# Editing a minibinder against adenylyl-sulfate kinase

The target is adenylyl-sulfate kinase, or a domain of it: MKNIIPHPHKITKKDREKIKKGQKGCVLWFTGLSGCGKSTIANEVEYILNQKGFHTYLLDGDNIREGINKDLNFSKEDRKENIRRISEIAKLFTDAGIITITAFISPFTEDRKSAKSIIGEENFIEIFIDTPIEICIKRDPKGLYKKALDGEIKDFTGIDSPYEAPTNPDIHIKTDKESPKESAYKIVSYLNEKGFIDVK

The starting binder: SALRRQARAAKRAYKRLGYSREEIRRRARVQFAYLRVKAGLDGSDASAGEVAAQRQRFVDAFMRYVESDDDEGLLDELERVWRSFQ

Here is the predicted structure of the unmutated complex.
Amino acid sequence: MKNIIPHPHKITKKDREKIKKGQKGCVLWFTGLSGCGKSTIANEVEYILNQKGFHTYLLDGDNIREGINKDLNFSKEDRKENIRRISEIAKLFTDAGIITITAFISPFTEDRKSAKSIIGEENFIEIFIDTPIEICIKRDPKGLYKKALDGEIKDFTGIDSPYEAPTNPDIHIKTDKESPKESAYKIVSYLNEKGFIDVK
Amino acid sequence: SALRRQARAAKRAYKRLGYSREEIRRRARVQFAYLRVKAGLDGSDASAGEVAAQRQRFVDAFMRYVESDDDEGLLDELERVWRSFQ
Repeated sequence: MKNIIPHPHKITKKDREKIKKGQKGCVLWFTGLSGCGKSTIANEVEYILNQKGFHTYLLDGDNIREGINKDLNFSKEDRKENIRRISEIAKLFTDAGIITITAFISPFTEDRKSAKSIIGEENFIEIFIDTPIEICIKRDPKGLYKKALDGEIKDFTGIDSPYEAPTNPDIHIKTDKESPKESAYKIVSYLNEKGFIDVK
Repeated sequence: SALRRQARAAKRAYKRLGYSREEIRRRARVQFAYLRVKAGLDGSDASAGEVAAQRQRFVDAFMRYVESDDDEGLLDELERVWRSFQ
């Protein structure tokens, strides 16, 4: 715990945003059950934004667990540390003027609140991908629900570990009511309406 | 106790999101059925072979539930598997 007095930087977040055609750095924080459609919708959002000339970066379990979080397992403590590290990365990307998309379960309200605090409330957009668990189990795209039911995986979210749905998400996606493309356009429209991007 | 607290919190969240009482009950029913059967299997005094057989019956019944639209009949089957440990 050193007492550090930082040297002021000449280049600010606004300067970096100006280079990116005025887009505002922010975090699209997806939350929802495994198999709920987070990655599908997140990929559609990134595709649409990229085609419109906006700079994005998608963080998900695959690219984070293979690198910076490869030392972490599936325990509750490790899930909390995983969220903390992702939040710190997303904070830096926000300051770089990047629109960061995070597609993790993030099942606990306390951890999402911590992420919001780290990233900054004005830059944090909470997106609840709401799929009934029965549909997630039926889809089971990675076979993980089957393994959890067989007892091969312990503390699996929605089976023997809780999912704490957000009560006031910024965007509520009901996947049984709309296609992934419809959901993605809803999210892009939100960014435009809130001034994070300017779609002409 | 912890499970009950989490269930009440989930109920409140879905209520605030505007879901009907019926849909809130449906979303909770599957998880509670699974957790009851798992708790019975984990706490059983039965032999390891008997526990393994009952786990397989539960998994088979639950996979049929996942693959069908008749969740009320399959929830009854899951409860019958649980009662076999009583």

All structures and binding effects described here are computed predictions, not laboratory measurements.

## 1. p.Tyr34Leu

The edit p.Tyr34Leu, in the binder's second helix, is predicted to be harmful relative to the starting design, our initial reference. It replaces an aromatic ring and its hydroxyl with a smaller aliphatic group. Neither design docks reliably, so contacts cannot explain the difference. The edit is dropped.

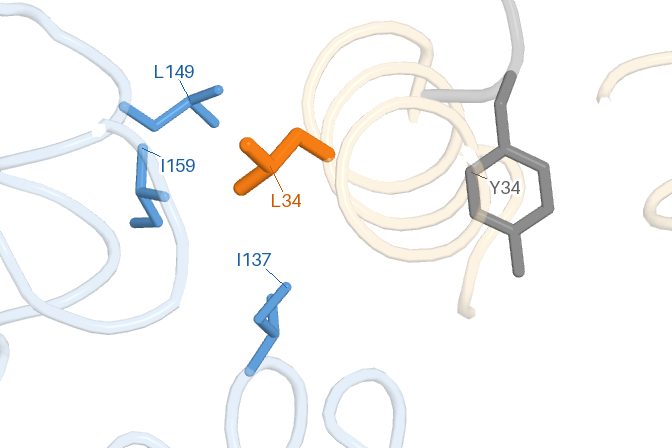
The site of p.Tyr34Leu near target Ile137, Leu149 and Ile159, with the old side chain gray, the new one orange and target residues blue. These views use one predicted model apiece and draw its polar contacts as dashes; the text counts only contacts that most of the models share.

## 2. p.Leu17Phe and p.Gln31Leu

Together, p.Leu17Phe in the first helix and p.Gln31Leu in the second leave predicted affinity about the same. Binder Phe17 finds no consistent partner, and Leu31 only grazes target Leu149. Added hydrophobic surface usually pays off when it is buried, which may not happen here. Neither edit is kept.

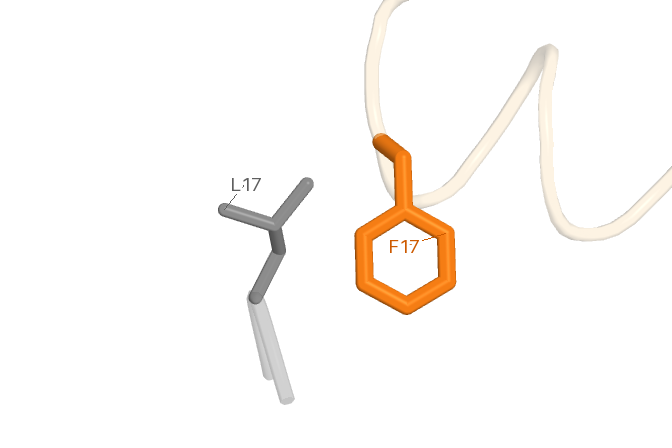
The site of p.Leu17Phe, with no target residue near enough to draw.

## 3. p.Met63Pro

Predicted affinity falls with p.Met63Pro, in the third helix. There is no trustworthy binding geometry before or after. Proline lacks the backbone NH needed for helical hydrogen bonding, so a distorted helix is a plausible cause. Met63 stays.

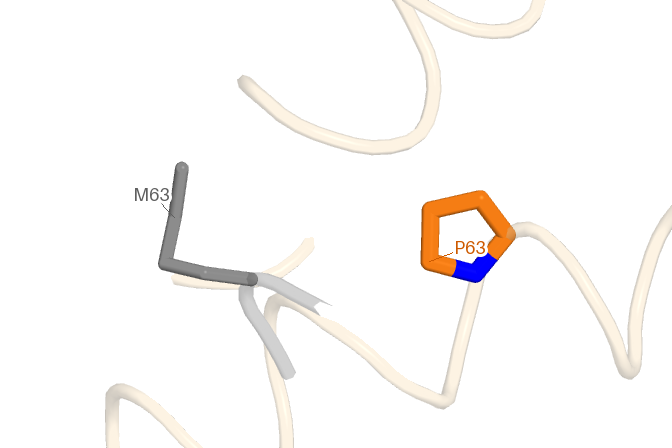
The site of p.Met63Pro, with no target residue in drawing range.

## 4. p.Phe62Ala

The neighboring edit p.Phe62Ala is predicted to be harmful. Both placements are again uncertain, leaving no contacts to compare. Cutting the ring back to a methyl group may leave too little side chain for packing, within the binder or against the target. The reference is unchanged.

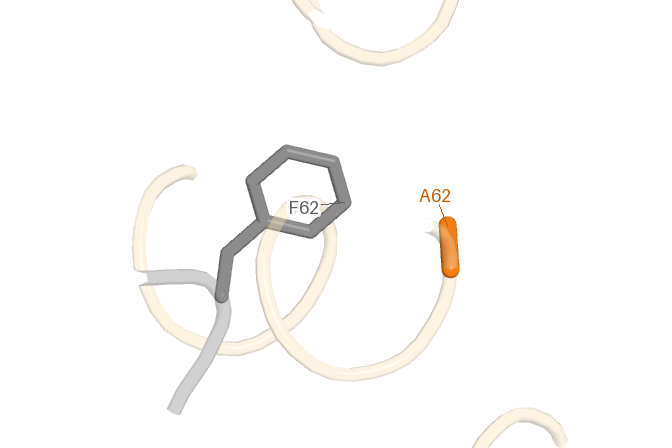
The site of p.Phe62Ala, with no target residue close enough to show.

## 5. p.Val59Ile and p.Phe62His

Combining p.Val59Ile and p.Phe62His in the third helix is predicted to be helpful. Where the reference has no dependable placement, this variant settles onto a helical part of the target. Binder Ile59 rests against target Leu149 and Asp150, and His62 against Ile137 and Leu149.

Isoleucine's extra carbon may improve its reach, and histidine's smaller ring may fit more easily than phenylalanine's, but their contributions cannot be separated. This variant becomes the reference.

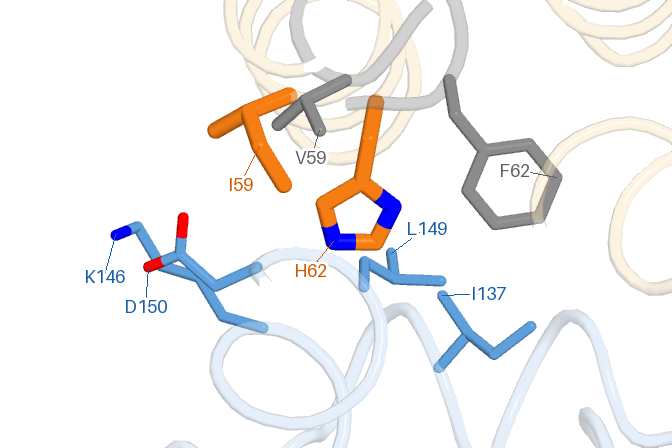
The edits p.Val59Ile and p.Phe62His beside target Ile137, Lys146, Leu149 and Asp150.

## 6. p.Asp70Glu

Although it preserves charge, the loop edit p.Asp70Glu is predicted to be very harmful. Binder Asp70 has no persistent target contact, yet lengthening it by one carbon leaves the complex without a reliable arrangement. The contacts do not account for this. Asp70 is retained.

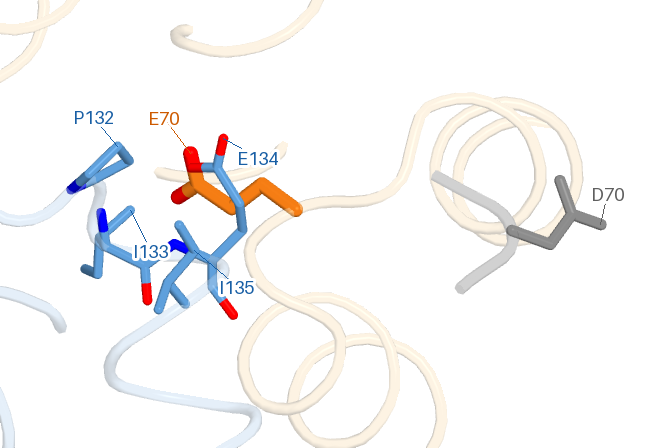
The edit p.Asp70Glu overlaid on the reference complex, near target Pro132, Ile133, Glu134 and Ile135.

## 7. p.Lys38Ala

With p.Lys38Ala in the second helix, predicted affinity falls sharply. In the reference, binder Lys38 lies against target Ala148, Ile159 and Asp160, and forms a salt bridge with Asp160. Lysine suits such a mixed surface because it has a hydrocarbon stem and a charged tip. Alanine offers neither the reach nor the charge, which probably explains why docking becomes uncertain. The edit is discarded.

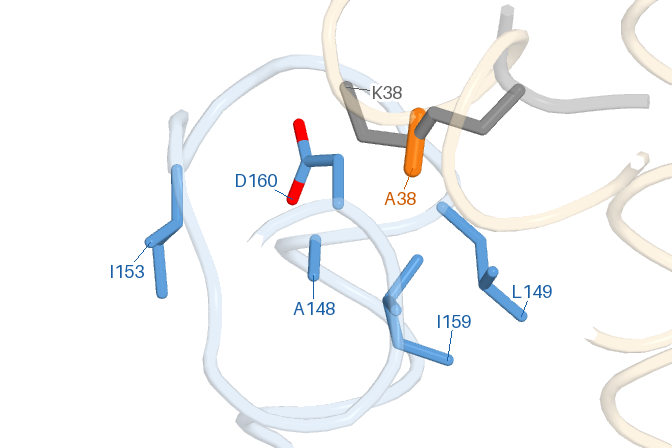
The edit p.Lys38Ala on the reference complex, with target Ala148, Leu149, Ile153, Ile159 and Asp160.

## 8. p.Arg27Lys and p.Tyr34Ile

The second-helix pair p.Arg27Lys and p.Tyr34Ile is predicted to be strongly harmful. Binder Arg27 normally forms a salt bridge with target Asp130 and leans on Pro132, while Tyr34 covers Ile137, Leu149 and Ile159. The variant has no credible docked position.

Lysine keeps the charge but loses arginine's broad hydrogen-bonding head, and isoleucine offers less surface than tyrosine. The earlier p.Tyr34Leu result also suggests that the ring matters, though either edit could be responsible here. Both are dropped.

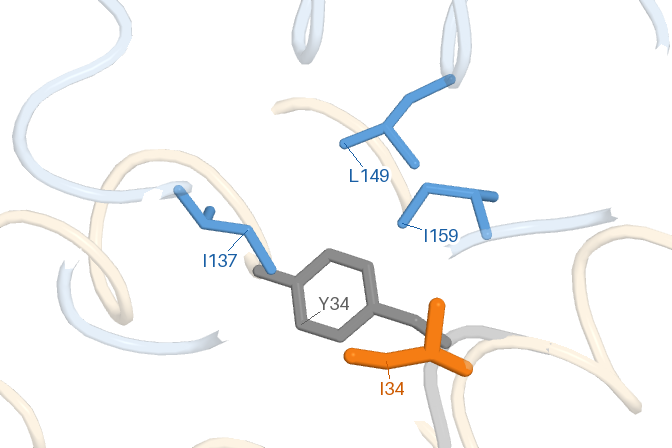
The edit p.Tyr34Ile on the reference complex, facing target Ile137, Leu149 and Ile159.

## 9. p.Leu17Trp

A large fall in predicted affinity follows p.Leu17Trp. From the first helix, binder Leu17 nestles among target Phe128, Thr167, Pro169 and His172, and with tryptophan the placement is no longer secure. The bulky double ring may not fit this site. Phenylalanine made little difference in variant 2, but that was alongside another edit and against a reference with no settled interface to lose. Leu17 stays.

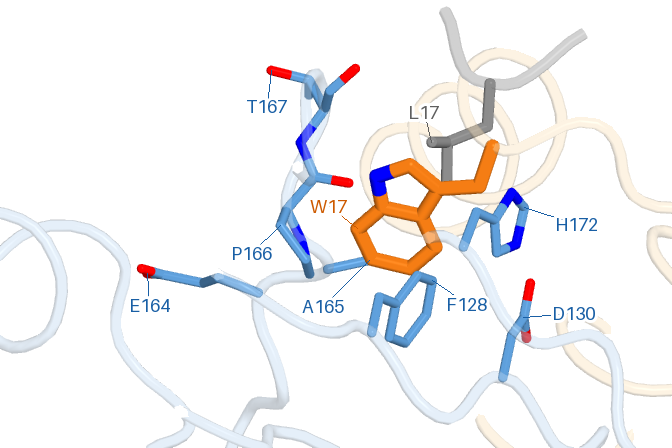
The edit p.Leu17Trp on the reference complex, with target residues including Phe128, Thr167 and His172.

## 10. p.Phe58Leu and p.Asp70Asn

Pairing p.Phe58Leu in the third helix with p.Asp70Asn in the loop is predicted to be very harmful. In the reference, binder Phe58 presses on target Leu149, whereas Asp70 has no regular partner. The variant, which shrinks a hydrophobic side chain and removes a negative charge, fails to dock convincingly. This comparison alone cannot assign the cause, and the reference stands.

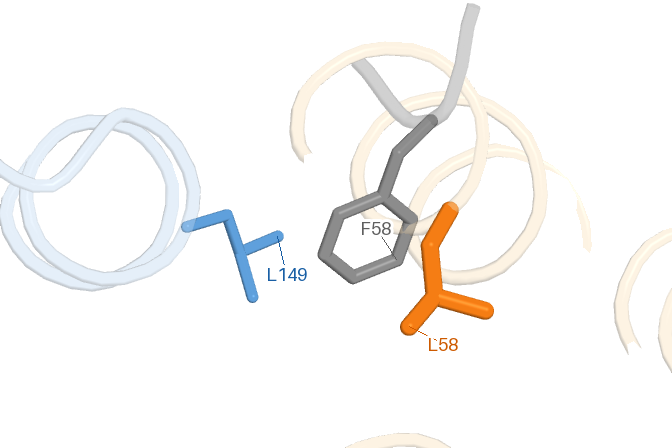
The edit p.Phe58Leu on the reference complex, next to target Leu149.

## 11. p.Ala13Phe

Predicted affinity falls with p.Ala13Phe, in the first helix. Binder Ala13 just brushes the target loop at Ala165 and Thr167, and the variant's position is uncertain. A light contact need not mean there is room to fill: the ring may crowd the loop. Alanine is kept.

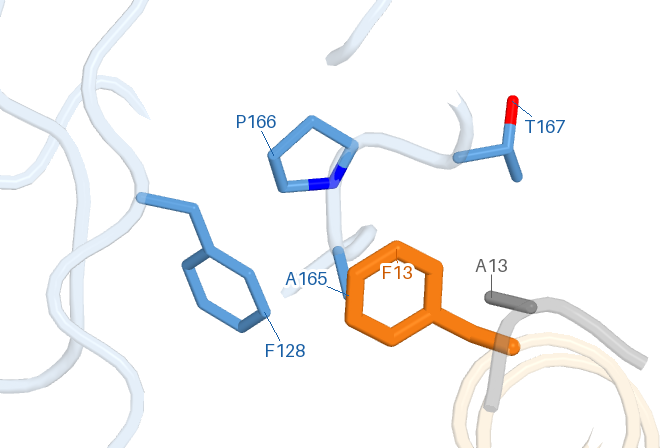
The edit p.Ala13Phe on the reference complex, near target Phe128, Ala165, Pro166 and Thr167.

## 12. p.Arg16Glu and p.Val66Gln

The combination of p.Arg16Glu in the first helix and p.Val66Gln in the third is predicted to be highly harmful. Beforehand, binder Arg16 lies against target Thr167 and Val66 against Lys138; afterward, no reliable interface emerges. One edit reverses a charge, and the other puts a polar amide where a compact hydrophobic group was packed. Either could be the cause, and neither is carried forward.

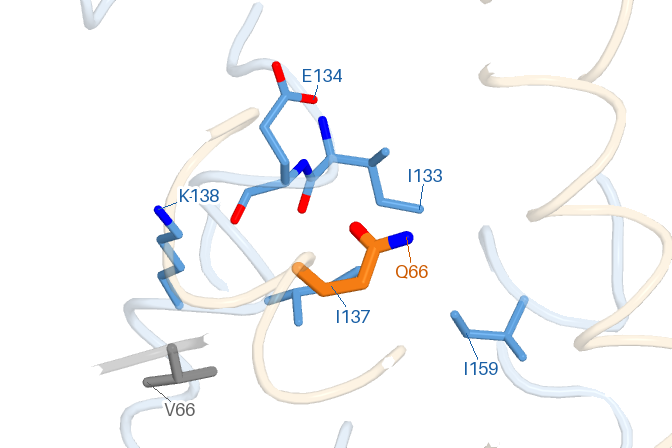
The edit p.Val66Gln on the reference complex, with target Ile133, Glu134, Ile137, Lys138 and Ile159.

## 13. p.Phe58Leu

On its own, p.Phe58Leu makes predicted affinity fall steeply. Replacing the binder ring that meets target Leu149 is enough to unsettle the modelled complex, so variant 10 needs no contribution from p.Asp70Asn to explain it. Leucine is also hydrophobic, which suggests that the ring's size or flat shape matters. Phe58 remains.

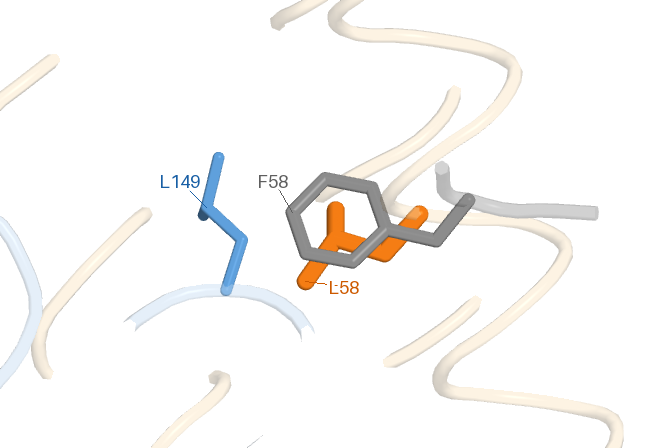
The edit p.Phe58Leu beside target Leu149.

## 14. p.Gln6Arg and p.Arg55Lys

The variant with p.Gln6Arg in the first helix and p.Arg55Lys in the third is predicted to be harmful. In the reference, binder Gln6 rests on target Pro162, while Arg55 hydrogen-bonds to the backbone of Leu149 and lies against Asp150. The variant has no dependable placement. Arginine may be too large at position 6, or lysine too short to keep the backbone bond at 55. Both edits are set aside.

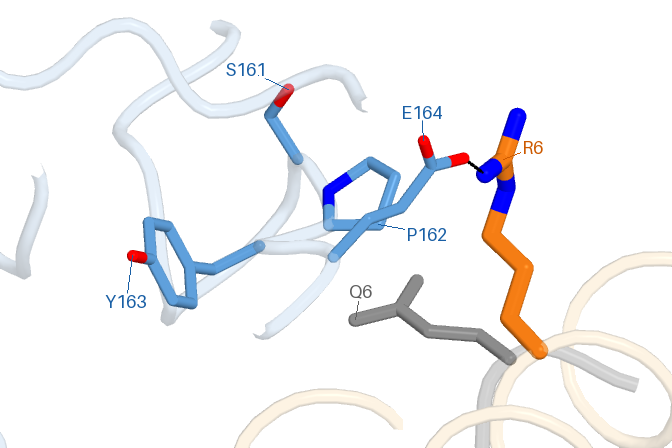
The edit p.Gln6Arg near target Ser161, Pro162, Tyr163 and Glu164.

## 15. p.Lys38Gly

The edit p.Lys38Gly is predicted to be severely harmful. It removes the binder side chain that reaches target Ala148, Ile159 and Asp160, salt bridge included, and docking becomes unreliable. Glycine can also loosen a helix, but helix-friendly alanine fared badly too, so the missing lysine is the likelier shared cause. The reference holds.

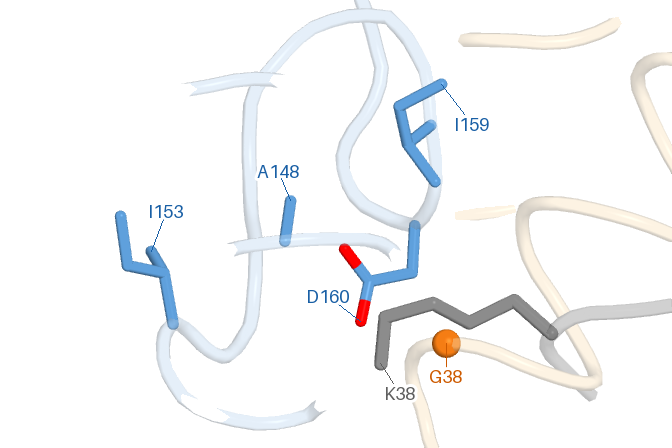
The edit p.Lys38Gly on the reference complex, with target Ala148, Ile153, Ile159 and Asp160.

## 16. p.His62Leu

Predicted affinity rises sharply with p.His62Leu. Binder His62 touches target Ile137 and Leu149, whereas Leu62 keeps only Leu149, and the surrounding contacts shift. Binder Met63 now meets Ile137, Val66 reaches Glu134, and Tyr34 trades Ile137 for Asp160. Tyr14 loses target Ala165, and Val30 loses Glu134.

A nonpolar, medium-sized side chain plausibly suits this spot better than polar histidine and lets the third helix seat differently. That fits alanine being too small and phenylalanine perhaps too bulky, although both were assessed without Ile59. This variant becomes the reference.

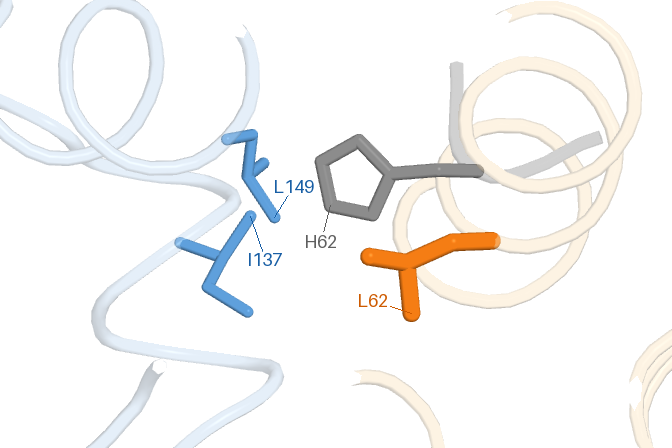
The edit p.His62Leu beside target Ile137 and Leu149.

## The resulting design

Variant 16 is the best overall. It differs from the start by p.Val59Ile and p.Phe62Leu, has a confidently modelled interface, and is predicted to bind far better.

Its sequence: SALRRQARAAKRAYKRLGYSREEIRRRARVQFAYLRVKAGLDGSDASAGEVAAQRQRFIDALMRYVESDDDEGLLDELERVWRSFQ

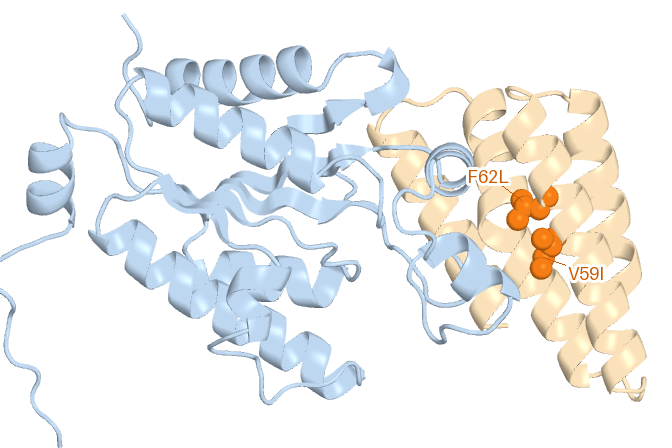
The whole final complex, with the target pale blue, the binder pale orange and side chains that differ from the start as orange spheres.

## What the predictions favor

The predictions favor hydrophobic cover over target Leu149 and Ile137. Binder Ile59, Leu62 and Tyr34 gather on Leu149, with Tyr34 also reaching Ile159 and Asp160, while Met63 and Val66 cover Ile137. Position 62 does best with leucine among the residues tried, and position 34 appears to prefer its aromatic ring.

A second patch seems to call for modest side chains: binder Leu17 against target Phe128, Pro169 and His172, and Ala13 against Ala165 and Thr167. Polar contacts complete the modelled interface. Binder Arg26 and Arg27 form salt bridges with target Glu134 and Asp130, respectively, and Tyr19 hydrogen-bonds to Asp130 and His172, though none of these binder residues was edited alone.

The predictions also favor keeping binder Lys38, Phe58 and Asp70. They are not among the final design's contacts, but editing each was very costly in the preceding reference. The changes to avoid are large aromatics at 13 and 17, proline at 63, alanine at 62, stripping the side chain at 38, and even the conservative-looking leucine at 58 or glutamate at 70.